# Designing a minibinder against a DUF3168 domain-containing protein

The target was a DUF3168 domain-containing protein.

Target sequence: MAISNLRTGLKNNLATISGLRVVETLPDVVNPPMAMIGIERVQYNKQNNRSMAEYTFKVTVVLGRVSERSAQQAMDVYIAPGSGSIKYAIESDRTLGGYAFDVFVAETTAIGAVSINALDYYSAEFSVQVFAS

Starting binder: NNDDFKEREIDVNRIFIRMLALIGQLEEAKKKGDKKKMKEVKKQMEELKKFYKELEEEAEEIVKQ

Co-folded model of the target and the binder:
Amino acid sequence: MAISNLRTGLKNNLATISGLRVVETLPDVVNPPMAMIGIERVQYNKQNNRSMAEYTFKVTVVLGRVSERSAQQAMDVYIAPGSGSIKYAIESDRTLGGYAFDVFVAETTAIGAVSINALDYYSAEFSVQVFAS
Amino acid sequence: NNDDFKEREIDVNRIFIRMLALIGQLEEAKKKGDKKKMKEVKKQMEELKKFYKELEEEAEEIVKQ
């Protein structure tokens, strides 16, 4: 319940990016551009106030084929810090719809390409830190 | 003073990419009419879905504790 609510908040924030398909769990179609949200790690400390934990989500984006200029341009926008980026969208409501105390995109990794059915697509991973109960 | 903290780490990105690969293989098999390949790929997709669901349920149970 707690993790699924946070995932929904992340989806709603990411959905502000026009043209991006956002899935909260496993995809059922290859339809770039798409973002997939998964829980990667939960950290909490018994000595701290029991009302807070730190969640690490990984947002994996798969954009268009590397042969397309529009896909390269979209990648540049997505990994930047400004308007239209993944970071900007995720941080646009730092409460994730009221389920979190705070959220931020800590880093972007694995910037490059992935091969799906012998075709190469631009891809990147975003490490997202969430503080919530 | 910090006590033990619980930490669970899942390589979720590899699971996502694996599922996309299987979806692509299914689409190719459908275009070719290869029913044997379609069955094989669908089975692998269902196994991965079950595996991922179990991981998510485990993570939610840990958070509840």
């Amino acid at each position: 319940m707690a993790i699924s609510n946070l995932r929904t908040g992340l989806k709603n924030n990411l959905a502000t990016i026009s043209g991006l398909r956002v899935v909260e769990t496993l995809p059922d179609v290859v339809n770039p551009p798409m973002a997939m949200i998964g829980i990667e790690r939960v950290q909490y400390n018994k000595q701290n106030n029991r009302s807070m934990a730190e969640y690490t989500f990984k947002v994996t984006v798969v954009l268009g084929r590397v042969s397309e200029r529009s896909a390269q341009q979209a990648m540049d926008v997505y990994i930047a810090p400004g308007s239209g980026s993944i970071k900007y969208a995720i941080e646009s409501d730092r409460t994730l719809g009221g389920y979190a105390f705070d959220v931020f995109v800590a880093e972007t990794t694995a910037i490059g390409a992935v091969s799906i059915n012998a075709l190469d697509y631009y891809s990147a991973e975003f490490s997202v830190q969430v503080f919530a109960s | 003073n910090n006590d033990d903290f619980k930490e669970r780490e899942i390589d979720v990105n590899r699971i996502f990419i694996r599922m996309l690969a299987l979806i692509g293989q299914l689409e190719e098999a459908k275009k070719k009419g290869d029913k044997k390949k379609m069955k094989e790929v669908k089975k692998q997709m269902e196994e991965l879905k079950k595996f991922y669901k179990e991981l998510e349920e485990e993570a939610e149970e840990i958070v509840k504790q």

All structures here were computed, and every change in binding reflects how a structure prediction model rated that variant's interface, with nothing measured.

## The binder's strand and the middle of its first helix

Lys6Ser, applied to the starting binder, yielded a predicted affinity about equal to the original. Lys6, on the binder's strand, had only grazed target Gln43, and serine made no consistent contact. Little seemed to depend on this side chain, and the starting design remained the running best.

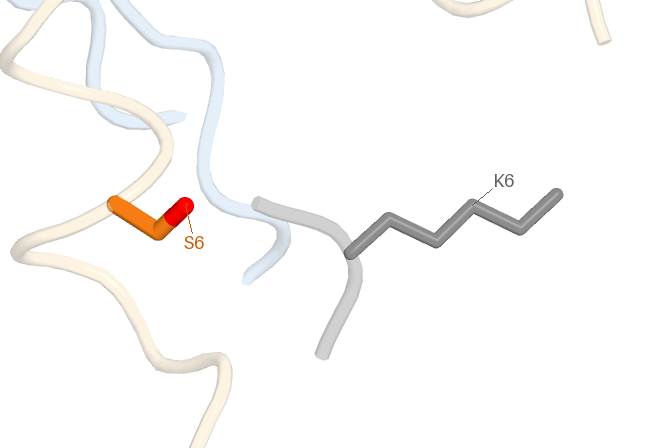
Lys6Ser, with the old binder overlaid on the new pose, the old side chain gray and the new one orange; target residues, blue in other close-ups, are too distant to appear. In every panel, a dashed line is a polar contact in that particular model; some don't hold up in repeat predictions, and the text doesn't count them.

The next step carried Ile10Val/Leu20Lys, and the binder was now predicted to bind far less readily. Binder Ile10 had shared a backbone hydrogen bond with target Glu40, while Leu20, on the first helix, had nestled among target Pro27, Val30, Met34, Met36 and Ile116. The variant could not be placed reliably and was dropped. Burying a charge in that hydrophobic patch was a plausible cause, although this step could not separate the two substitutions.

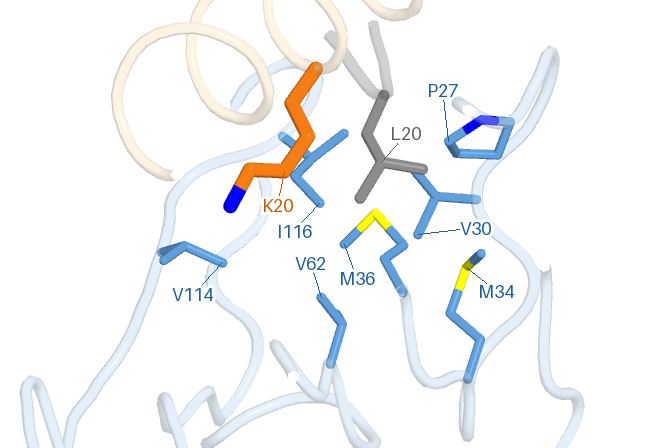
Leu20Lys, with target Pro27, Val30, Met34, Met36, Val62, Val114 and Ile116.

## The second helix

With Ile62Arg, predicted binding held. Near the binder's C-terminus, both side chains rested against target Tyr44, arginine presumably using its aliphatic stem in place of isoleucine. The substitution was not kept.

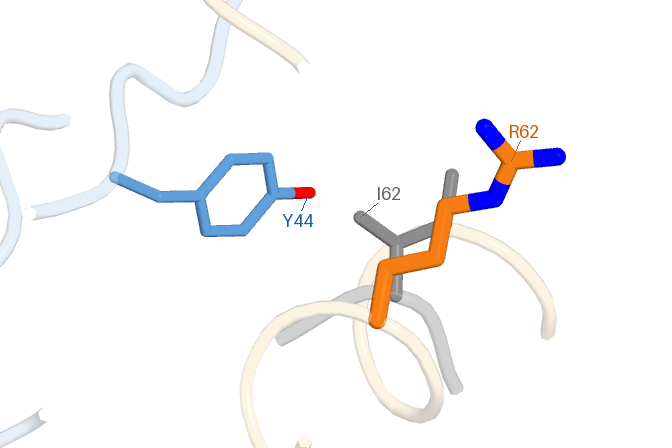
Ile62Arg beside target Tyr44.

The Tyr52Trp substitution was about neutral for modelled affinity. Either ring lay against target Leu26, but contacts shifted elsewhere. Among other changes, binder Phe5 gained a backbone hydrogen bond to target Val42 and binder Ile15 reached Leu26, while binder Asn13 lost its hydrogen bond to target Thr60 and binder Phe16 left Leu26. Gains and losses may have cancelled, and tyrosine stayed.

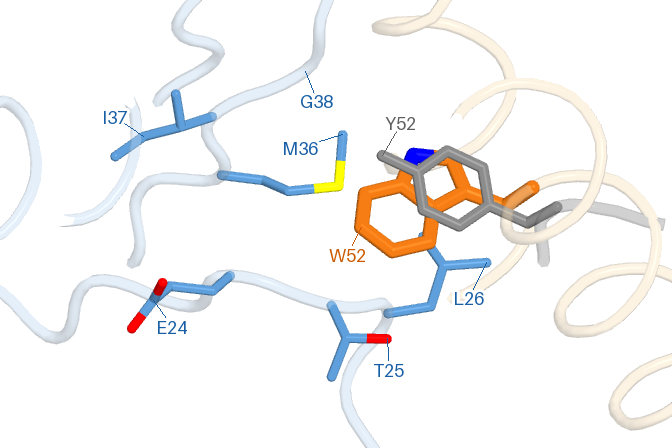
Tyr52Trp, with target Glu24, Thr25, Leu26, Met36, Ile37 and Gly38.

Swapped into the running best, Val63Ile did not appreciably alter predicted binding. Valine already sat against target Ile3, Val42 and Tyr55. Isoleucine kept those partners, reached target Ala2 and added a backbone hydrogen bond to target Tyr44. Valine apparently covered this nonpolar spot well enough, and it was retained.

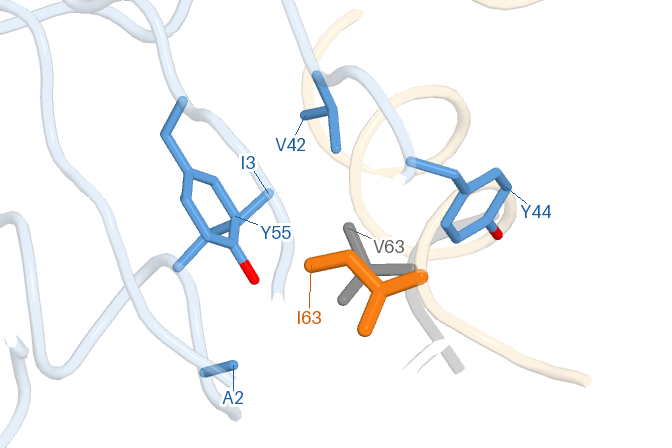
Val63Ile among target Ala2, Ile3, Val42, Tyr44 and Tyr55.

## The helices around target Leu26, Val30 and Asn117

Glu28Arg gave a binder computed to be on a par with the running best. On the first helix, glutamate had just brushed target Asn117, whereas the longer arginine lay against it. A polar contact at the rim was probably worth little, and the starting design stood.

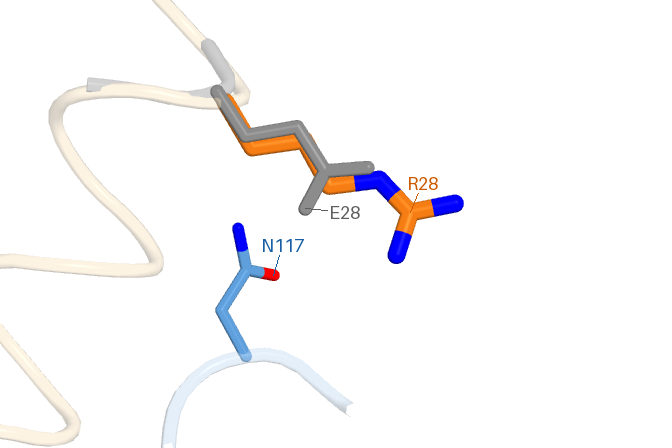
Glu28Arg beside target Asn117.

Carrying Phe16Met, the binder was predicted to bind the target more readily. Phenylalanine, on the first helix, had contacted target Leu26, Met36, Ile37 and Gly38, and methionine packed against Leu26 and Met36. The contacts alone did not explain the gain, though a flexible, unbranched side chain may fit this surface more comfortably than a rigid ring. This variant became the running best.

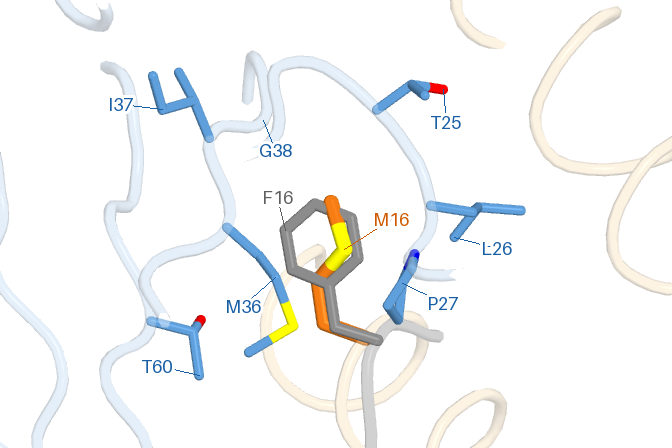
Phe16Met, with target residues including Leu26, Met36, Ile37 and Gly38.

For Glu27Gln, made with Met16 in place, computed binding stayed level. Glutamate had only skimmed target Val30, and glutamine found no lasting partner. The charge seemed unimportant here, and the substitution was set aside.

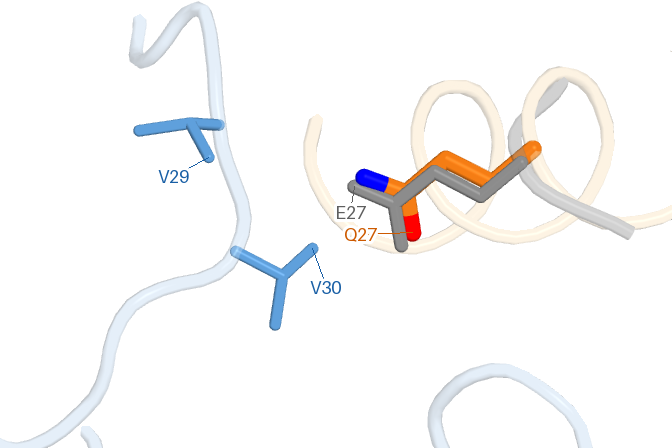
Glu27Gln near target Val29 and Val30.

The Leu48Asn substitution had little effect on predicted affinity. Leucine, on the second helix, had made marginal contact with target Leu26, which asparagine gave up. Further along, binder Ala59 met target Ile39, and binder Glu60 lost its hydrogen bond to the backbone of target Ser4. Position 48 looked peripheral to the interface, and leucine stayed.

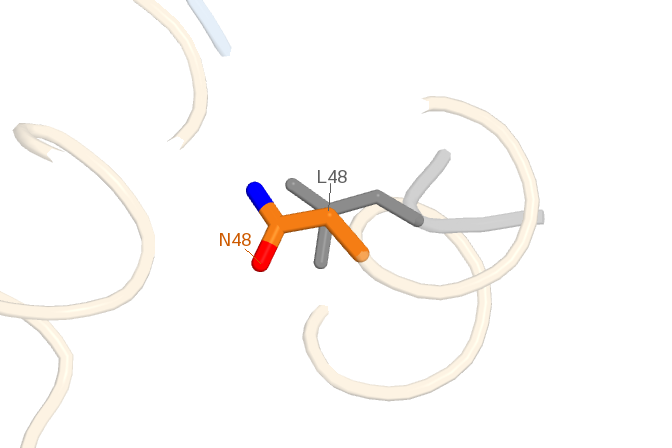
Leu48Asn, with no target residue near enough to draw.

## The polar face of the target's strands

Introduced into the running best, Glu7Thr left modelled binding about where it was. On the binder's strand, glutamate had formed a salt bridge with target Arg41. Threonine instead leaned on Arg41 and target Gln43, which binder Phe5 now also contacted. Surface salt bridges often contribute little because water competes for both charges, which may explain the even trade. It was not carried forward.

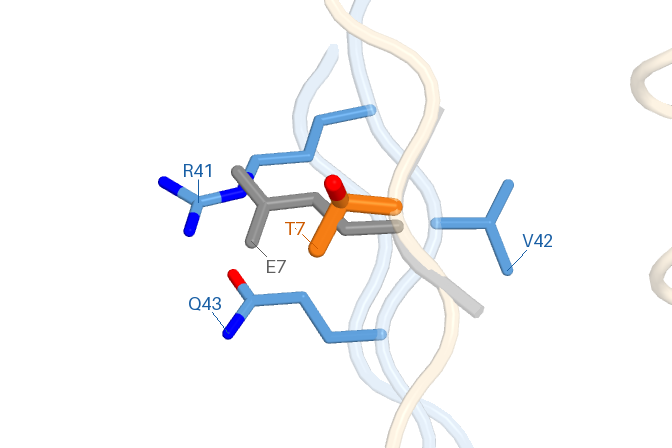
Glu7Thr, with target Arg41, Val42 and Gln43.

Asn13Thr produced a binder predicted to match the running best. Asparagine, early in the first helix, had hydrogen-bonded to target Thr60 and Glu125. Threonine kept the bond to Thr60 and packed against both, while binder Ile17 lost contact with Thr60. Another small polar residue could evidently serve here, but Asn13 remained.

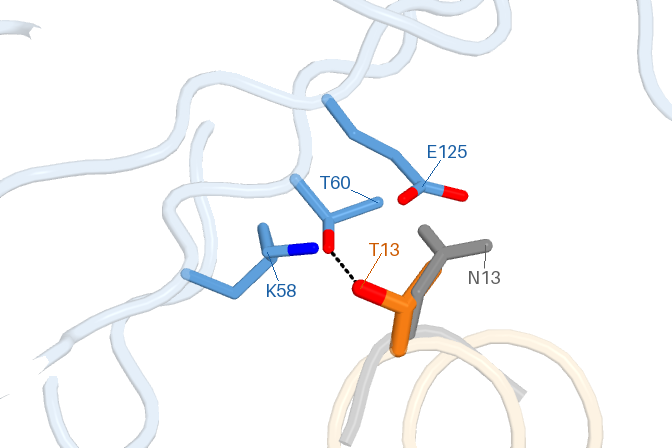
Asn13Thr, with target Lys58, Thr60 and Glu125.

## The patch around target Met36 and the helix bearing target Arg7

With Leu20Ala, the binder was expected to bind far less readily. Leucine had spanned target Pro27, Val30, Met34, Met36, Val62 and Ile116, whereas alanine scarcely reached Ile116. The pose shifted, and binder Asn13 lost its hydrogen bond to target Thr60. New contacts, including a backbone hydrogen bond between binder Lys6 and target Tyr44, did not compensate. This step isolated position 20 and suggested that leucine anchored the helix by filling the hydrophobic patch. Leucine was kept.

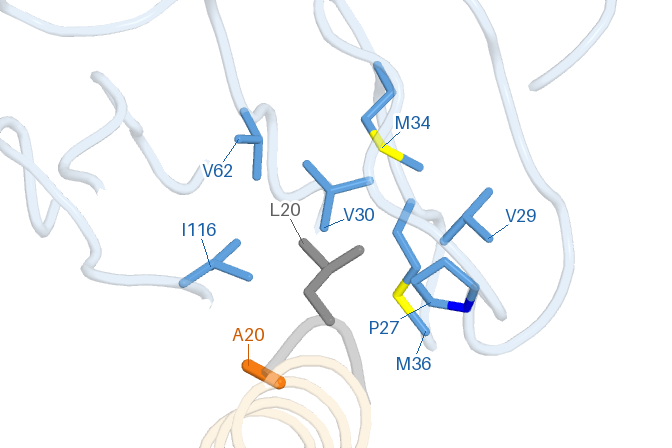
Leu20Ala, with target Pro27, Val29, Val30, Met34, Met36, Val62 and Ile116.

After Glu56Asp, predicted binding worsened. Both acids formed a salt bridge from the binder's second helix to target Arg7, but with aspartate, binder Val63 lost contact with target Ile3. Aspartate is a methylene shorter, so maintaining the bridge may have pulled the helix out of its preferred position. Glu56 stayed.

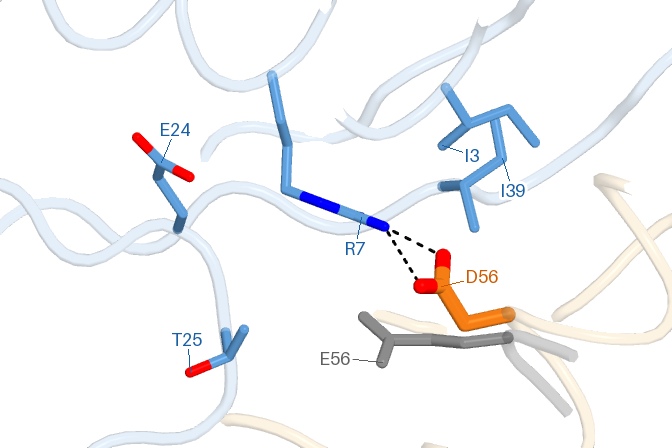
Glu56Asp, with target Ile3, Arg7, Glu24, Thr25 and Ile39.

## The strand pairing and the adjoining helix

The double substitution Arg8Phe/Asn13Ser greatly enhanced predicted affinity. Binder Arg8 had hovered by target Glu40 and Arg41, whereas Phe8 lay against target Val42 and shared a backbone hydrogen bond with it. Binder Lys6 gained a backbone bond to target Tyr44, extending the pairing of the strands, and binder Phe5 and Val12 met target Gln43 and Ile39, respectively. Binder Ser13 kept the hydrogen bond to target Glu125 but not that to Thr60, and binder Met16 and Ile17 shed some packing.

Phenylalanine favors strand conformations and removed a positive charge near target Arg41, while the smaller serine may have let the helix settle differently. Neither was tried alone, so the credit belonged to the pair, and both joined Met16 in the running best.

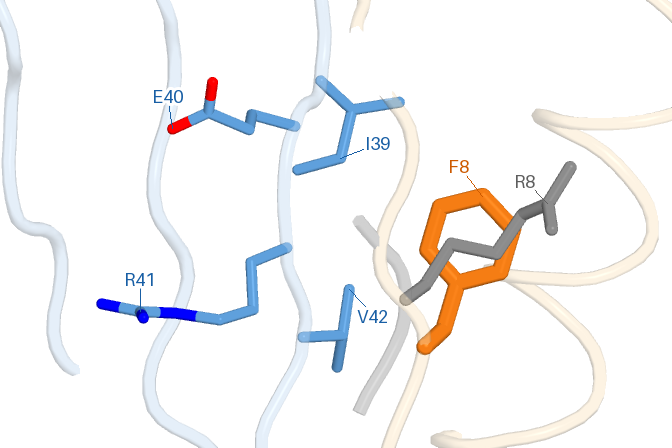
Arg8Phe, with target Ile39, Glu40, Arg41 and Val42.

Swapped into this running best, Glu9Asp/Leu20Phe severely impaired modelled binding. Binder Glu9 had lain along target Arg41, while aspartate only grazed target Glu40. Binder Leu20 had contacted target Met36 and Ile116, and phenylalanine added Val30, Thr60, Val62 and Val114. Yet binder Phe8, Val12 and Met16 lost their packing against target Val42, Ile39 and Ile37, respectively. The bulky ring may have wedged the neighboring interface apart, though aspartate could have contributed. The pair was discarded.

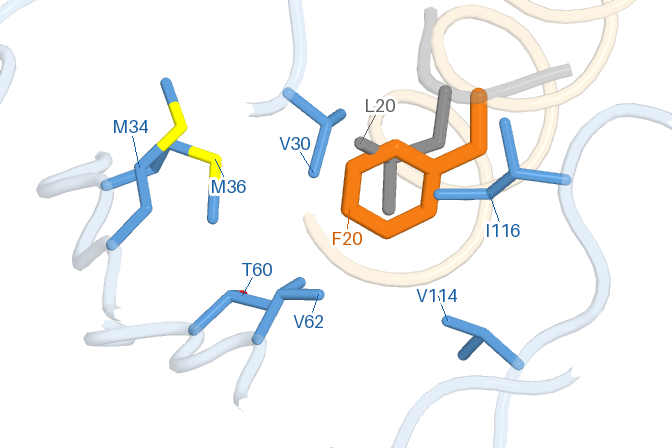
Leu20Phe, with target Val30, Met34, Met36, Thr60, Val62, Val114 and Ile116.

Glu9Ser yielded a binder predicted to be equivalent to the running best. Serine gave up the packing against target Arg41, just brushing it and Glu40, and binder Phe8 no longer rested on target Val42. Neither contact therefore looked essential. This tolerance pointed toward Phe20 as the trouble in the previous step, although Asp9 was never tested alone. Glutamate was retained.

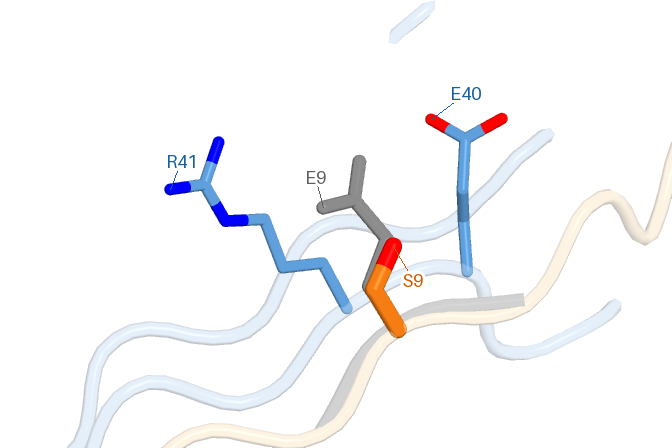
Glu9Ser near target Glu40 and Arg41.

## The whole interface

The best design overall was Arg8Phe/Asn13Ser/Phe16Met, which had a confidently modelled interface and was predicted to bind far better than the start.

Final binder: NNDDFKEFEIDVSRIMIRMLALIGQLEEAKKKGDKKKMKEVKKQMEELKKFYKELEEEAEEIVKQ

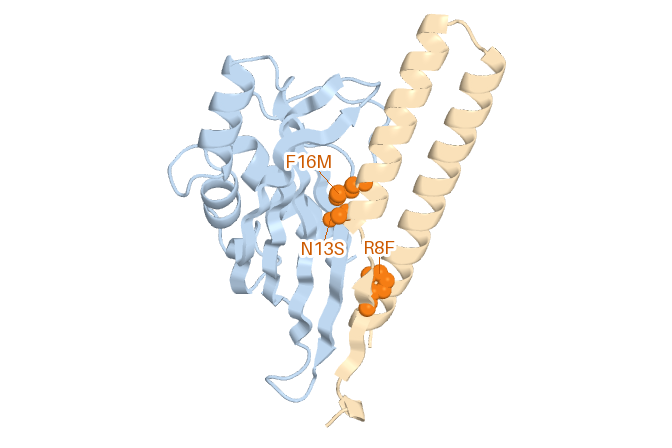
The final complex, with the target pale blue, the binder pale orange and the side chains from Arg8Phe/Asn13Ser/Phe16Met as orange spheres.

The predictions favor a binder that pairs a strand with the target's and lays a helix across the adjacent hydrophobic patch. In the final model, the backbones of binder residues 4, 6, 8 and 10 bonded to target Lys46, Tyr44, Val42 and Glu40. Phenylalanine at binder position 8 is favored in combination with serine at 13, a small polar partner for target Glu125.

On the binder's first helix, the predictions favor flexible methionine over phenylalanine at 16, and leucine at 20 against target Met36 and Ile116. Alanine at 20 is to be avoided, and lysine and phenylalanine are suspect, though each was tried only alongside another substitution. On the second helix, position 56 is better served by glutamate than by the shorter aspartate opposite target Arg7. Extra contacts at the margins, as at binder positions 28 and 63, brought no predicted gain.